# Designing a minibinder against a PqqD family protein

The target was a PqqD family protein from Alphaproteobacteria. Much of the site lies on β-strands, where aliphatic and aromatic side chains sit beside glycines, exposed backbone and acidic groups. The chemical problem was to cover that greasy, uneven surface with a small helical binder while leaving the nearby polar groups with partners or access to water. All complexes were modelled, and all binding outcomes are predictions drawn from those models rather than measurements.

Target sequence: MSGSLQHIDGAKTNRPPRLTHQNTQKETTVSDLLQAKWRISDQAIANAVADETVILHLGNGTYYGLDPIGAKLWAALEAGERPAAICPALLDIYDVTPERLEADLRELLADLAANDLVEPA

Starting binder sequence: NFPSLSIEEILKYLRENKEKVKKLLQEEELIEELVIPVRLDPGEKIPSKKFDEEYLKKYFPEEGEESEEERKKKREERRYKFLMKIYKKLKSQ

This is the structural model for those sequences.
Amino acid sequence: MSGSLQHIDGAKTNRPPRLTHQNTQKETTVSDLLQAKWRISDQAIANAVADETVILHLGNGTYYGLDPIGAKLWAALEAGERPAAICPALLDIYDVTPERLEADLRELLADLAANDLVEPA
Amino acid sequence: NFPSLSIEEILKYLRENKEKVKKLLQEEELIEELVIPVRLDPGEKIPSKKFDEEYLKKYFPEEGEESEEERKKKREERRYKFLMKIYKKLKSQ
């Protein structure tokens, strides 16, 4: 029964070879902001307030607040972890697609970097 | 009567006393009242910098109807007050 339908091999032989698409996406993800290591600026002073984080930048006196998801990102960077490391736990807690979570984390990282709070390690 | 300091003068002092500033902020929880710029809706827990009209009215009620220049001025005044508060607490130690 299982091997008797041979029209599948016609469709299989006509398919492009196993795309390295997933490997290409893996390599793109590895060079992505979420797979990079980041260091926190020496001028950033952070304090946890409940499940949020407040940051003061001593270079320019600007301050920022991070909501609970941003606070988990910040804590991961303090621990020397890559941002991608927090995604599995967050996907367990929040009703959000991985693509949306990753996009939001990339945007937050870009904002933090634009404000001199973090930089690529 | 304490003379007015510029933001630059305050920041220079705070940078020279980073560890004291860090300790003060951890023990005083001063900044919670001054900085809540990022919020996540309890039903939608996405990390974002969303500042819709309801959020602005809830946390910055006067800024929802003001020009951008007026909002910027008020934010700078709050920033100065916050920095000056830290400065004064360090000096009183």
């Amino acid at each position: 029964m299982s091997g008797s339908l041979q029209h599948i091999d016609g469709a299989k032989t006509n398919r492009p070879p196993r795309l390295t698409h997933q490997n290409t996406q893996k390599e793109t993800t590895v060079s992505d902001l979420l797979q990079a290591k980041w260091r926190i600026s020496d001028q950033a002073i952070a304090n946890a307030v409940a499940d949020e984080t407040v940051i003061l930048h001593l270079g320019n006196g600007t301050y920022y607040g991070l909501d609970p998801i941003g606070a988990k990102l910040w804590a991961a960077l303090e621990a020397g972890e890559r941002p991608a490391a927090i995604c599995p736990a967050l996907l367990d807690i929040y009703d959000v697609t991985p693509e949306r979570l990753e996009a939001d984390l990339r945007e937050l990282l870009a904002d933090l970097a634009a404000n001199d709070l973090v930089e690529p390690a | 009567n304490f003379p007015s300091l510029s933001i630059e003068e305050i920041l220079k002092y705070l940078r020279e006393n980073k560890e004291k500033v860090k300790k003060l902020l951890q023990e005083e929880e001063l900044i919670e009242e001054l900085v809540i710029p990022v919020r996540l809706d309890p039903g939608e827990k996405i990390p974002s910098k969303k500042f819709d009209e309801e959020y602005l009215k809830k946390y910055f009620p006067e800024e929802g109807e003001e020009s951008e220049e007026e909002r910027k001025k008020k934010r700078e005044e709050r920033r100065y007050k916050f920095l000056m508060k830290i400065y004064k607490k360090l000096k009183s130690q």

Every change was made in the binder, on the running best, which at first was the starting sequence. Residues of the target are identified as such throughout.

Design 1. The interaction made by the L11→F + L25→Y + I31→F variant was predicted to lose a great deal of strength against the running best. Binder L11, in helix 1, had rested against target N60 and G61. L25, in helix 2, had made a backbone hydrogen bond to target N47, which I31 in helix 3 only grazed. With all three aromatic, the model could not place the binder reliably. The rings may have crowded the interface, though no single one could be blamed.

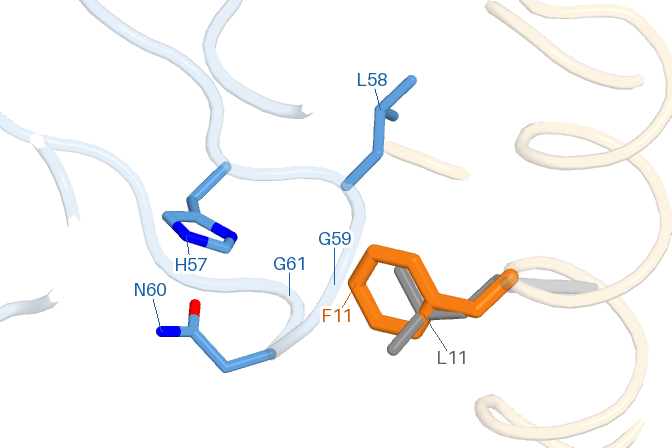
L11→F near target L58, N60 and G61, with the old side chain in gray, the new one in orange and target residues in blue, as in all the close-ups. These views use one predicted model apiece and draw its polar contacts as dashes; only those that persist from model to model count as bonds in the text.

Design 2. For S4→P + I31→L + P42→R, predicted affinity was higher than for the running best. Loop position 4 stayed off the target, but L31 now lay against target N47 and V49. In a loop where proline had made no lasting contact, R42 reached target Q6 and D67 and formed a salt bridge with target E52. As the binder resettled, its L34 met target Y63 and its P37 and V38 met target I8, while L25 lost its hydrogen bond and F82 left target L56. Better nonpolar fit and charge pairing were both plausible causes. All three changes were carried forward.

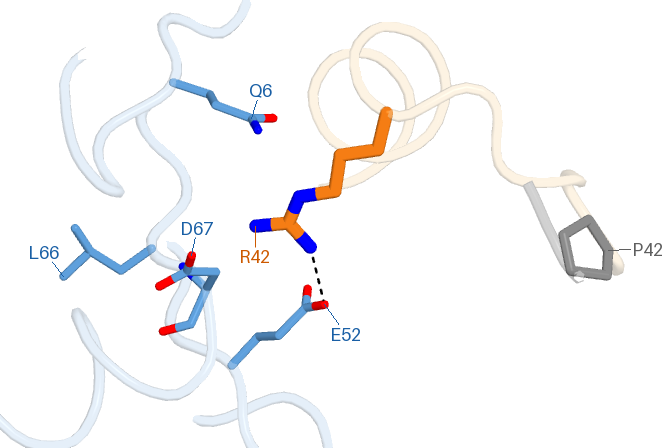
P42→R with target Q6, E52, L66 and D67, the old binder laid onto the new pose.

Design 3. The L11→I + R42→K variant, built from the running best, was modelled as the weaker binder. I11 kept target N60 and G61 but lost target L58, and K42 held none of arginine's contacts. Binder P37 and V38 also left target I8, although R15 gained a hydrogen bond to the backbone of target G59. Isoleucine branches closer to the backbone than leucine, and lysine lacks arginine's broad hydrogen-bonding head, so either conservative change could have been responsible. Neither was kept.

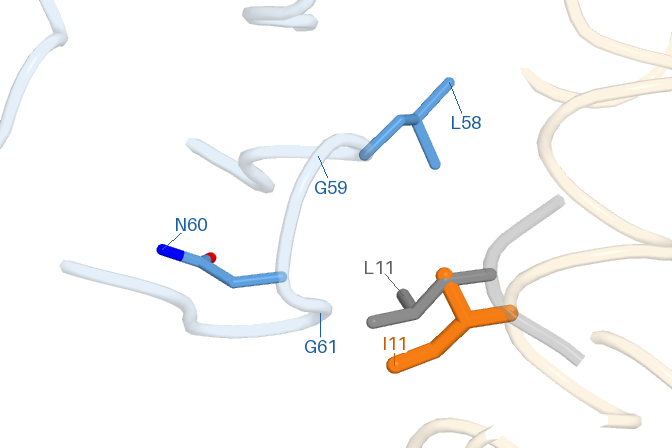
L11→I beside target L58, G59, N60 and G61.

Design 4. Checked in silico, E29→D + K45→I looked like an upgrade. Position 29, in helix 3, had no lasting contact with either side chain. Loop residue K45 had none either, whereas isoleucine there settled against target Y64 and N115. In the adjusted complex, binder K18 formed a salt bridge with target D42, L25 met target I45, and R15 bonded to the backbone of target G59; L11 left target L58 and L31 left target V49. A nonpolar group beside a tyrosine ring may have helped, but so may the wider rearrangement. Both changes entered the running best.

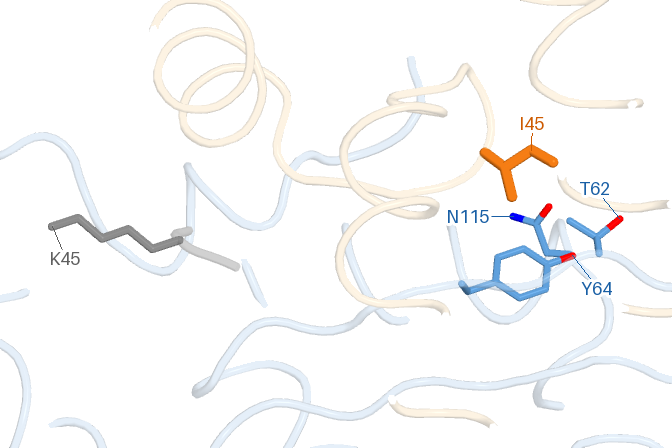
K45→I with target T62, Y64 and N115, the old binder laid onto the new pose.

Design 5. The interaction made by the P37→L variant was predicted to gain strength over the running best. Position 37, in helix 3, touched target Y63 both before and after. The differences lay elsewhere: binder L25 gained target L56, V35 gained target V54, and L31 traded target A46 and V54 for V49, which binder E32 released. Proline cannot donate a helical backbone hydrogen bond, so leucine probably let helix 3 sit more favorably across the strands. The change was kept.

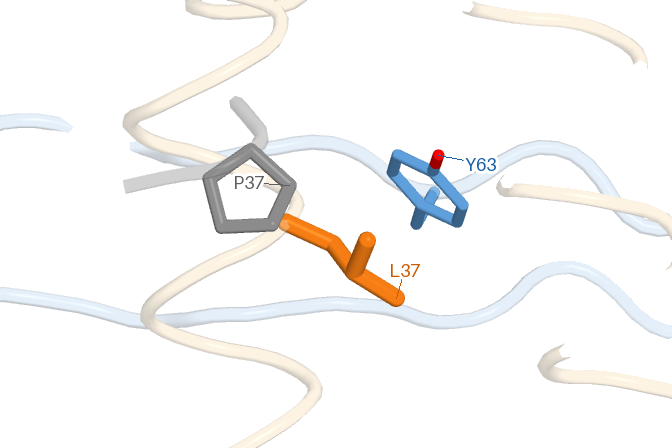
P37→L next to target Y63.

Design 6. With L34→M + E44→I, computed affinity was similar to that of the running best. In helix 3, M34 kept target V54 and exchanged target Y63 for I55 and L56. Loop residue E44 had brushed target L5, T62, Y63 and Y64, while I44 brushed only target G65. Binder F82 gained target Y63, but V35 and V38 lost target V54. The contacts seemed to be redistributed without net benefit, and the changes were dropped.

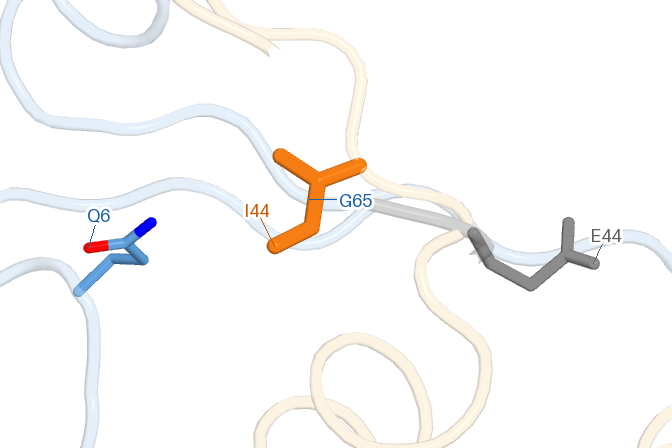
E44→I with target Q6 and G65, the old binder laid onto the new pose.

Design 7. The L56→F variant was predicted to be neither stronger nor weaker than the running best. This binder position, in helix 4, made no lasting contact as leucine or phenylalanine, so the larger ring apparently added nothing to the interface. Leucine was retained.

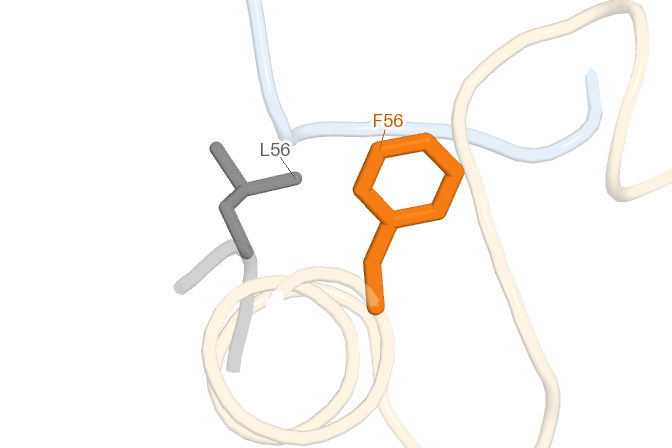
L56→F, with the old binder laid onto the new pose and no target residue close enough to draw.

Design 8. In the model, I45→R + F51→Y looked like a wash. Binder I45 by now only skimmed target L5 and G65, and arginine found no regular partner. F51, also in a loop, had leaned on target V96, R100 and D104, and tyrosine gave up those contacts. That this cost nothing evident suggested that the loop contributed little. The running best stood.

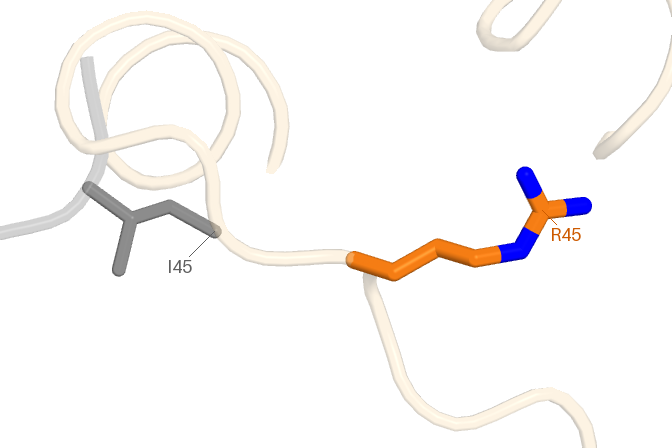
I45→R, with the old binder laid onto the new pose and no target residue within drawing range.

Design 9. The L11→Y + L25→N + F82→W variant was predicted to fall far below the running best in strength. Binder L11 had adjoined target N60 and G61, L25 had covered target I45 and L56, and F82 in helix 5 had grazed target L56. Afterwards no dependable binding arrangement emerged. Asparagine put a polar amide where leucine had met a greasy patch, and the other changes added bulk. As in design 1, an aromatic residue at 11 and loss of leucine at 25 came together, so their effects could not be separated. The variant was discarded.

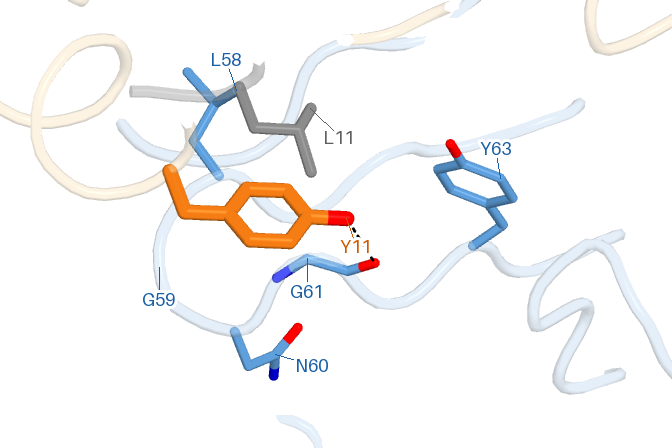
L11→Y near target L58, G59, N60, G61 and Y63.

Design 10. For K50→M + R78→I + R79→K, expected affinity was about that of the running best. Loop position 50 lost a faint contact with target R100, and position 78 in helix 5 still just reached target Y63. K79 preserved arginine's hydrogen bond to the backbone of target N60 and its contact with target G61, exchanging target Y63 for a hydrogen bond to target T62. Binder R42 regained its salt bridge with target E52, and V38 left target Y64. Either long, basic donor seemed adequate at 79. Nothing was carried forward.

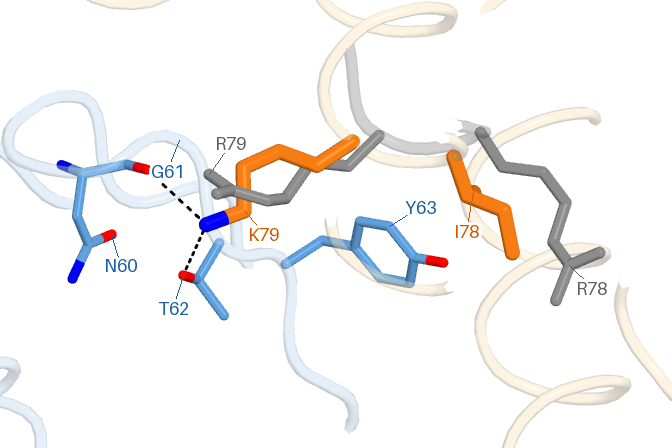
R79→K and R78→I with target N60, G61, T62 and Y63, the old binder laid onto the new pose.

Design 11. Built from the running best, K49→R was modelled as binding no more and no less tightly. The binder moved somewhat, but neither side chain at this loop position held on to the target. The charge was conserved and had no regular partner, which probably explained the indifference. Lysine stayed.

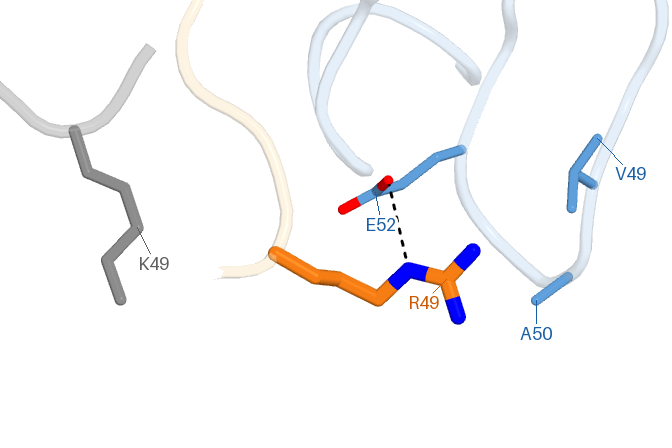
K49→R with target V49, A50 and E52, the old binder laid onto the new pose.

Design 12. On computation, R15→Q looked like an even trade. In helix 1, arginine had lain along target L58 and hydrogen-bonded to the backbone of target L58 and G59. Glutamine kept both interactions with L58 and lost the one with G59. A neutral side chain able to hydrogen-bond therefore seemed sufficient, although R15 remained in the running best.

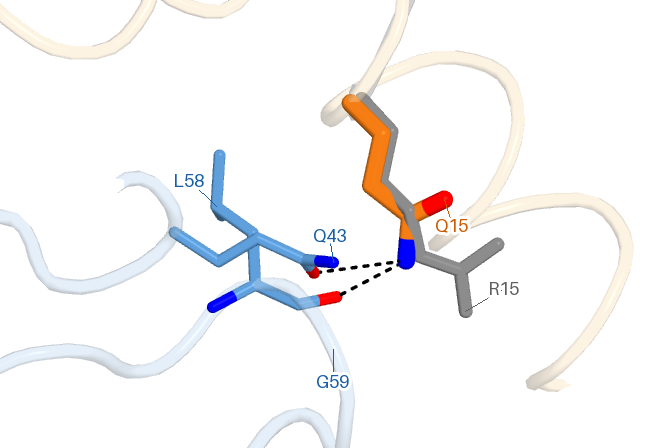
R15→Q beside target Q43, L58 and G59.

Design 13. The interaction made by the I46→L + F51→Y + Y55→A variant was predicted to keep the strength of the running best. All three positions disengaged: loop residue 46 from target Y64, loop residue 51 from target V96, R100 and D104, and helix 4 residue 55 from target D67. As in design 8, contacts visible in this part of the model appeared dispensable. The changes were not adopted.

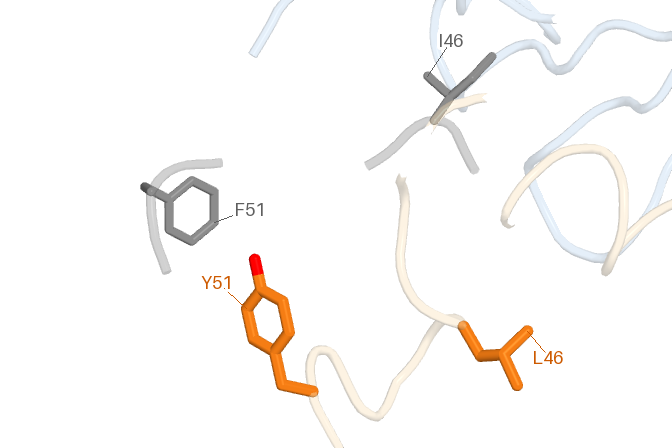
I46→L and F51→Y, with the old binder laid onto the new pose and no target residue near enough to show.

Design 14. With K49→H + L56→F, predicted affinity stayed level with the running best. Histidine reached target I69 and Y94 from a loop position where lysine had been unengaged, while binder F56 again stayed clear. The added contact brought no evident gain, perhaps because it lay at the margin of the site, and the pair was set aside.

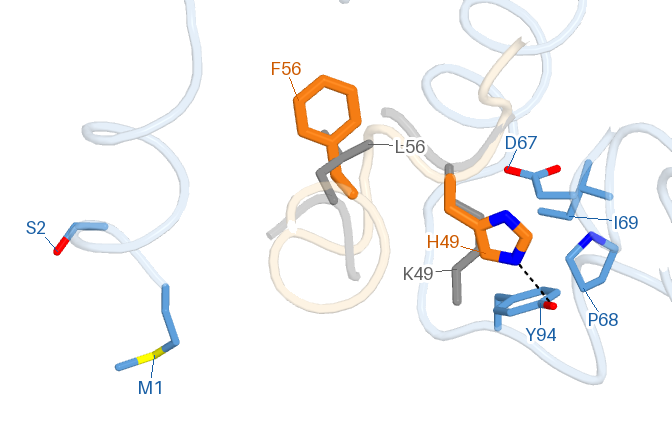
K49→H and L56→F, with target residues including D67, P68, I69 and Y94.

Design 15. The I45→T + F60→L variant was expected to be neither the stronger nor the weaker binder. Threonine lost isoleucine's light touch on target L5 and G65, and binder loop position 60 remained out of contact. Binder R42 paired with target E52, while V38 left target Y63. Together with design 8, this suggested that position 45 did not need to be hydrophobic at this stage. The running best was unchanged.

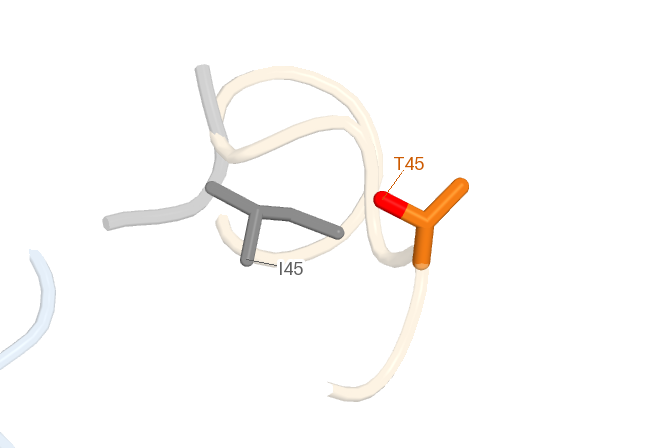
I45→T, with the old binder laid onto the new pose and no target residue close enough to appear.

Design 16. Checked in silico, V38→F looked like a major downgrade. In helix 3, valine had nestled against target V54, Y63 and Y64. Phenylalanine kept the tyrosines but exchanged target V54 for G65, and the binder shifted, bringing its K18 against target I45. Losing the V54 contact had been tolerated in design 6, so the likelier cause was a ring too large for the space between helix and strands. Valine was retained.

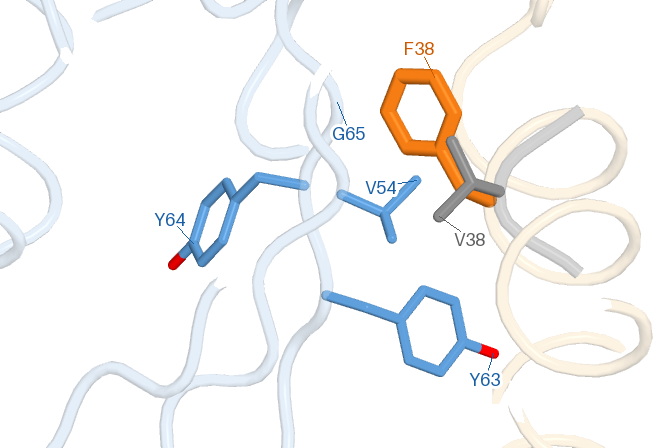
V38→F among target V54, Y63, Y64 and G65.

Design 17. The Y55→F variant was predicted to match the strength of the running best. Removing the hydroxyl from this helix 4 residue ended its contact with target D67. Alanine had also been tolerated in design 13, so that contact probably mattered little. The change was not kept.

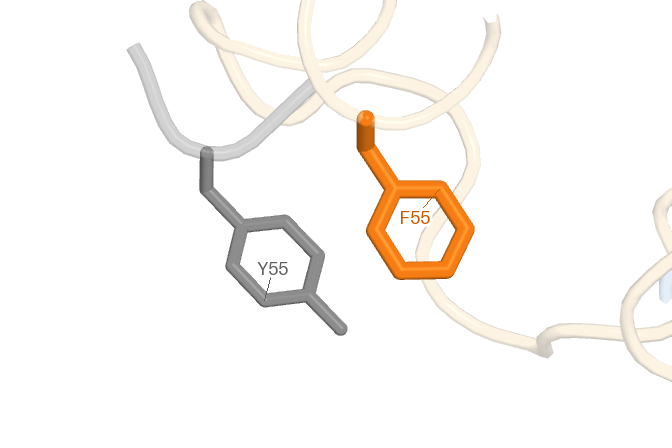
Y55→F, with the old binder laid onto the new pose and no target residue near enough to draw.

The best overall was design 5, which carried S4→P + E29→D + I31→L + P37→L + P42→R + K45→I. It was predicted to bind far better than the starting binder, and its interface was modelled with confidence.

Final binder sequence: NFPPLSIEEILKYLRENKEKVKKLLQEEDLLEELVILVRLDRGEIIPSKKFDEEYLKKYFPEEGEESEEERKKKREERRYKFLMKIYKKLKSQ

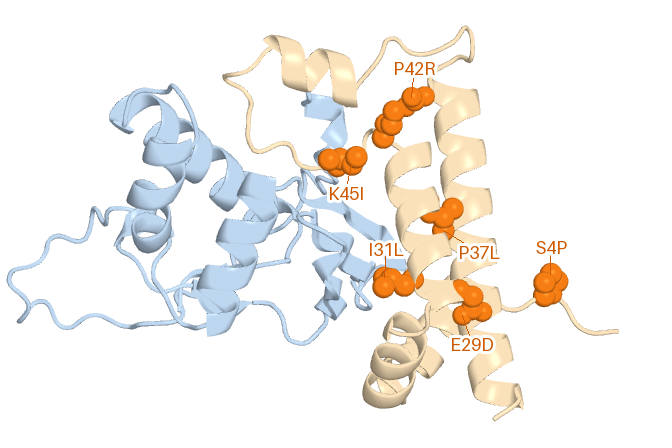
The whole final complex, with the target in pale blue, the binder in pale orange and the side chains that differ from the start as orange spheres.

For this target, the predictions favored aliphatic side chains laid across the strands. Binder L31, L34, V35, L37 and V38 together covered target N47, V49, V54, Y63 and Y64, while V21 and L25 met target I45, and L25 and L83 met target L56. The clearest preferences, each isolated by a single change, were leucine over proline at 37 and compact valine over phenylalanine at 38.

Around the target's L58 to G61 turn, the models favored leucine at binder position 11, with hydrogen-bonding side chains reaching the target backbone: arginine or glutamine at 15, and arginine or lysine at 79. At the polar rim, binder R39 paired with target E52 and D41 hydrogen-bonded to target Y63, although neither was varied. R42 arrived in an improved design but was not a steady contact in the final one.

The predictions argued against bulk at binder position 38 and, less directly because the changes came in groups, against replacing the leucines at 11 and 25. The changes tried at binder positions 44 to 60 after design 5 made little predicted difference, even when contacts came or went. What the models rewarded was a close, uncrowded fit over the strands.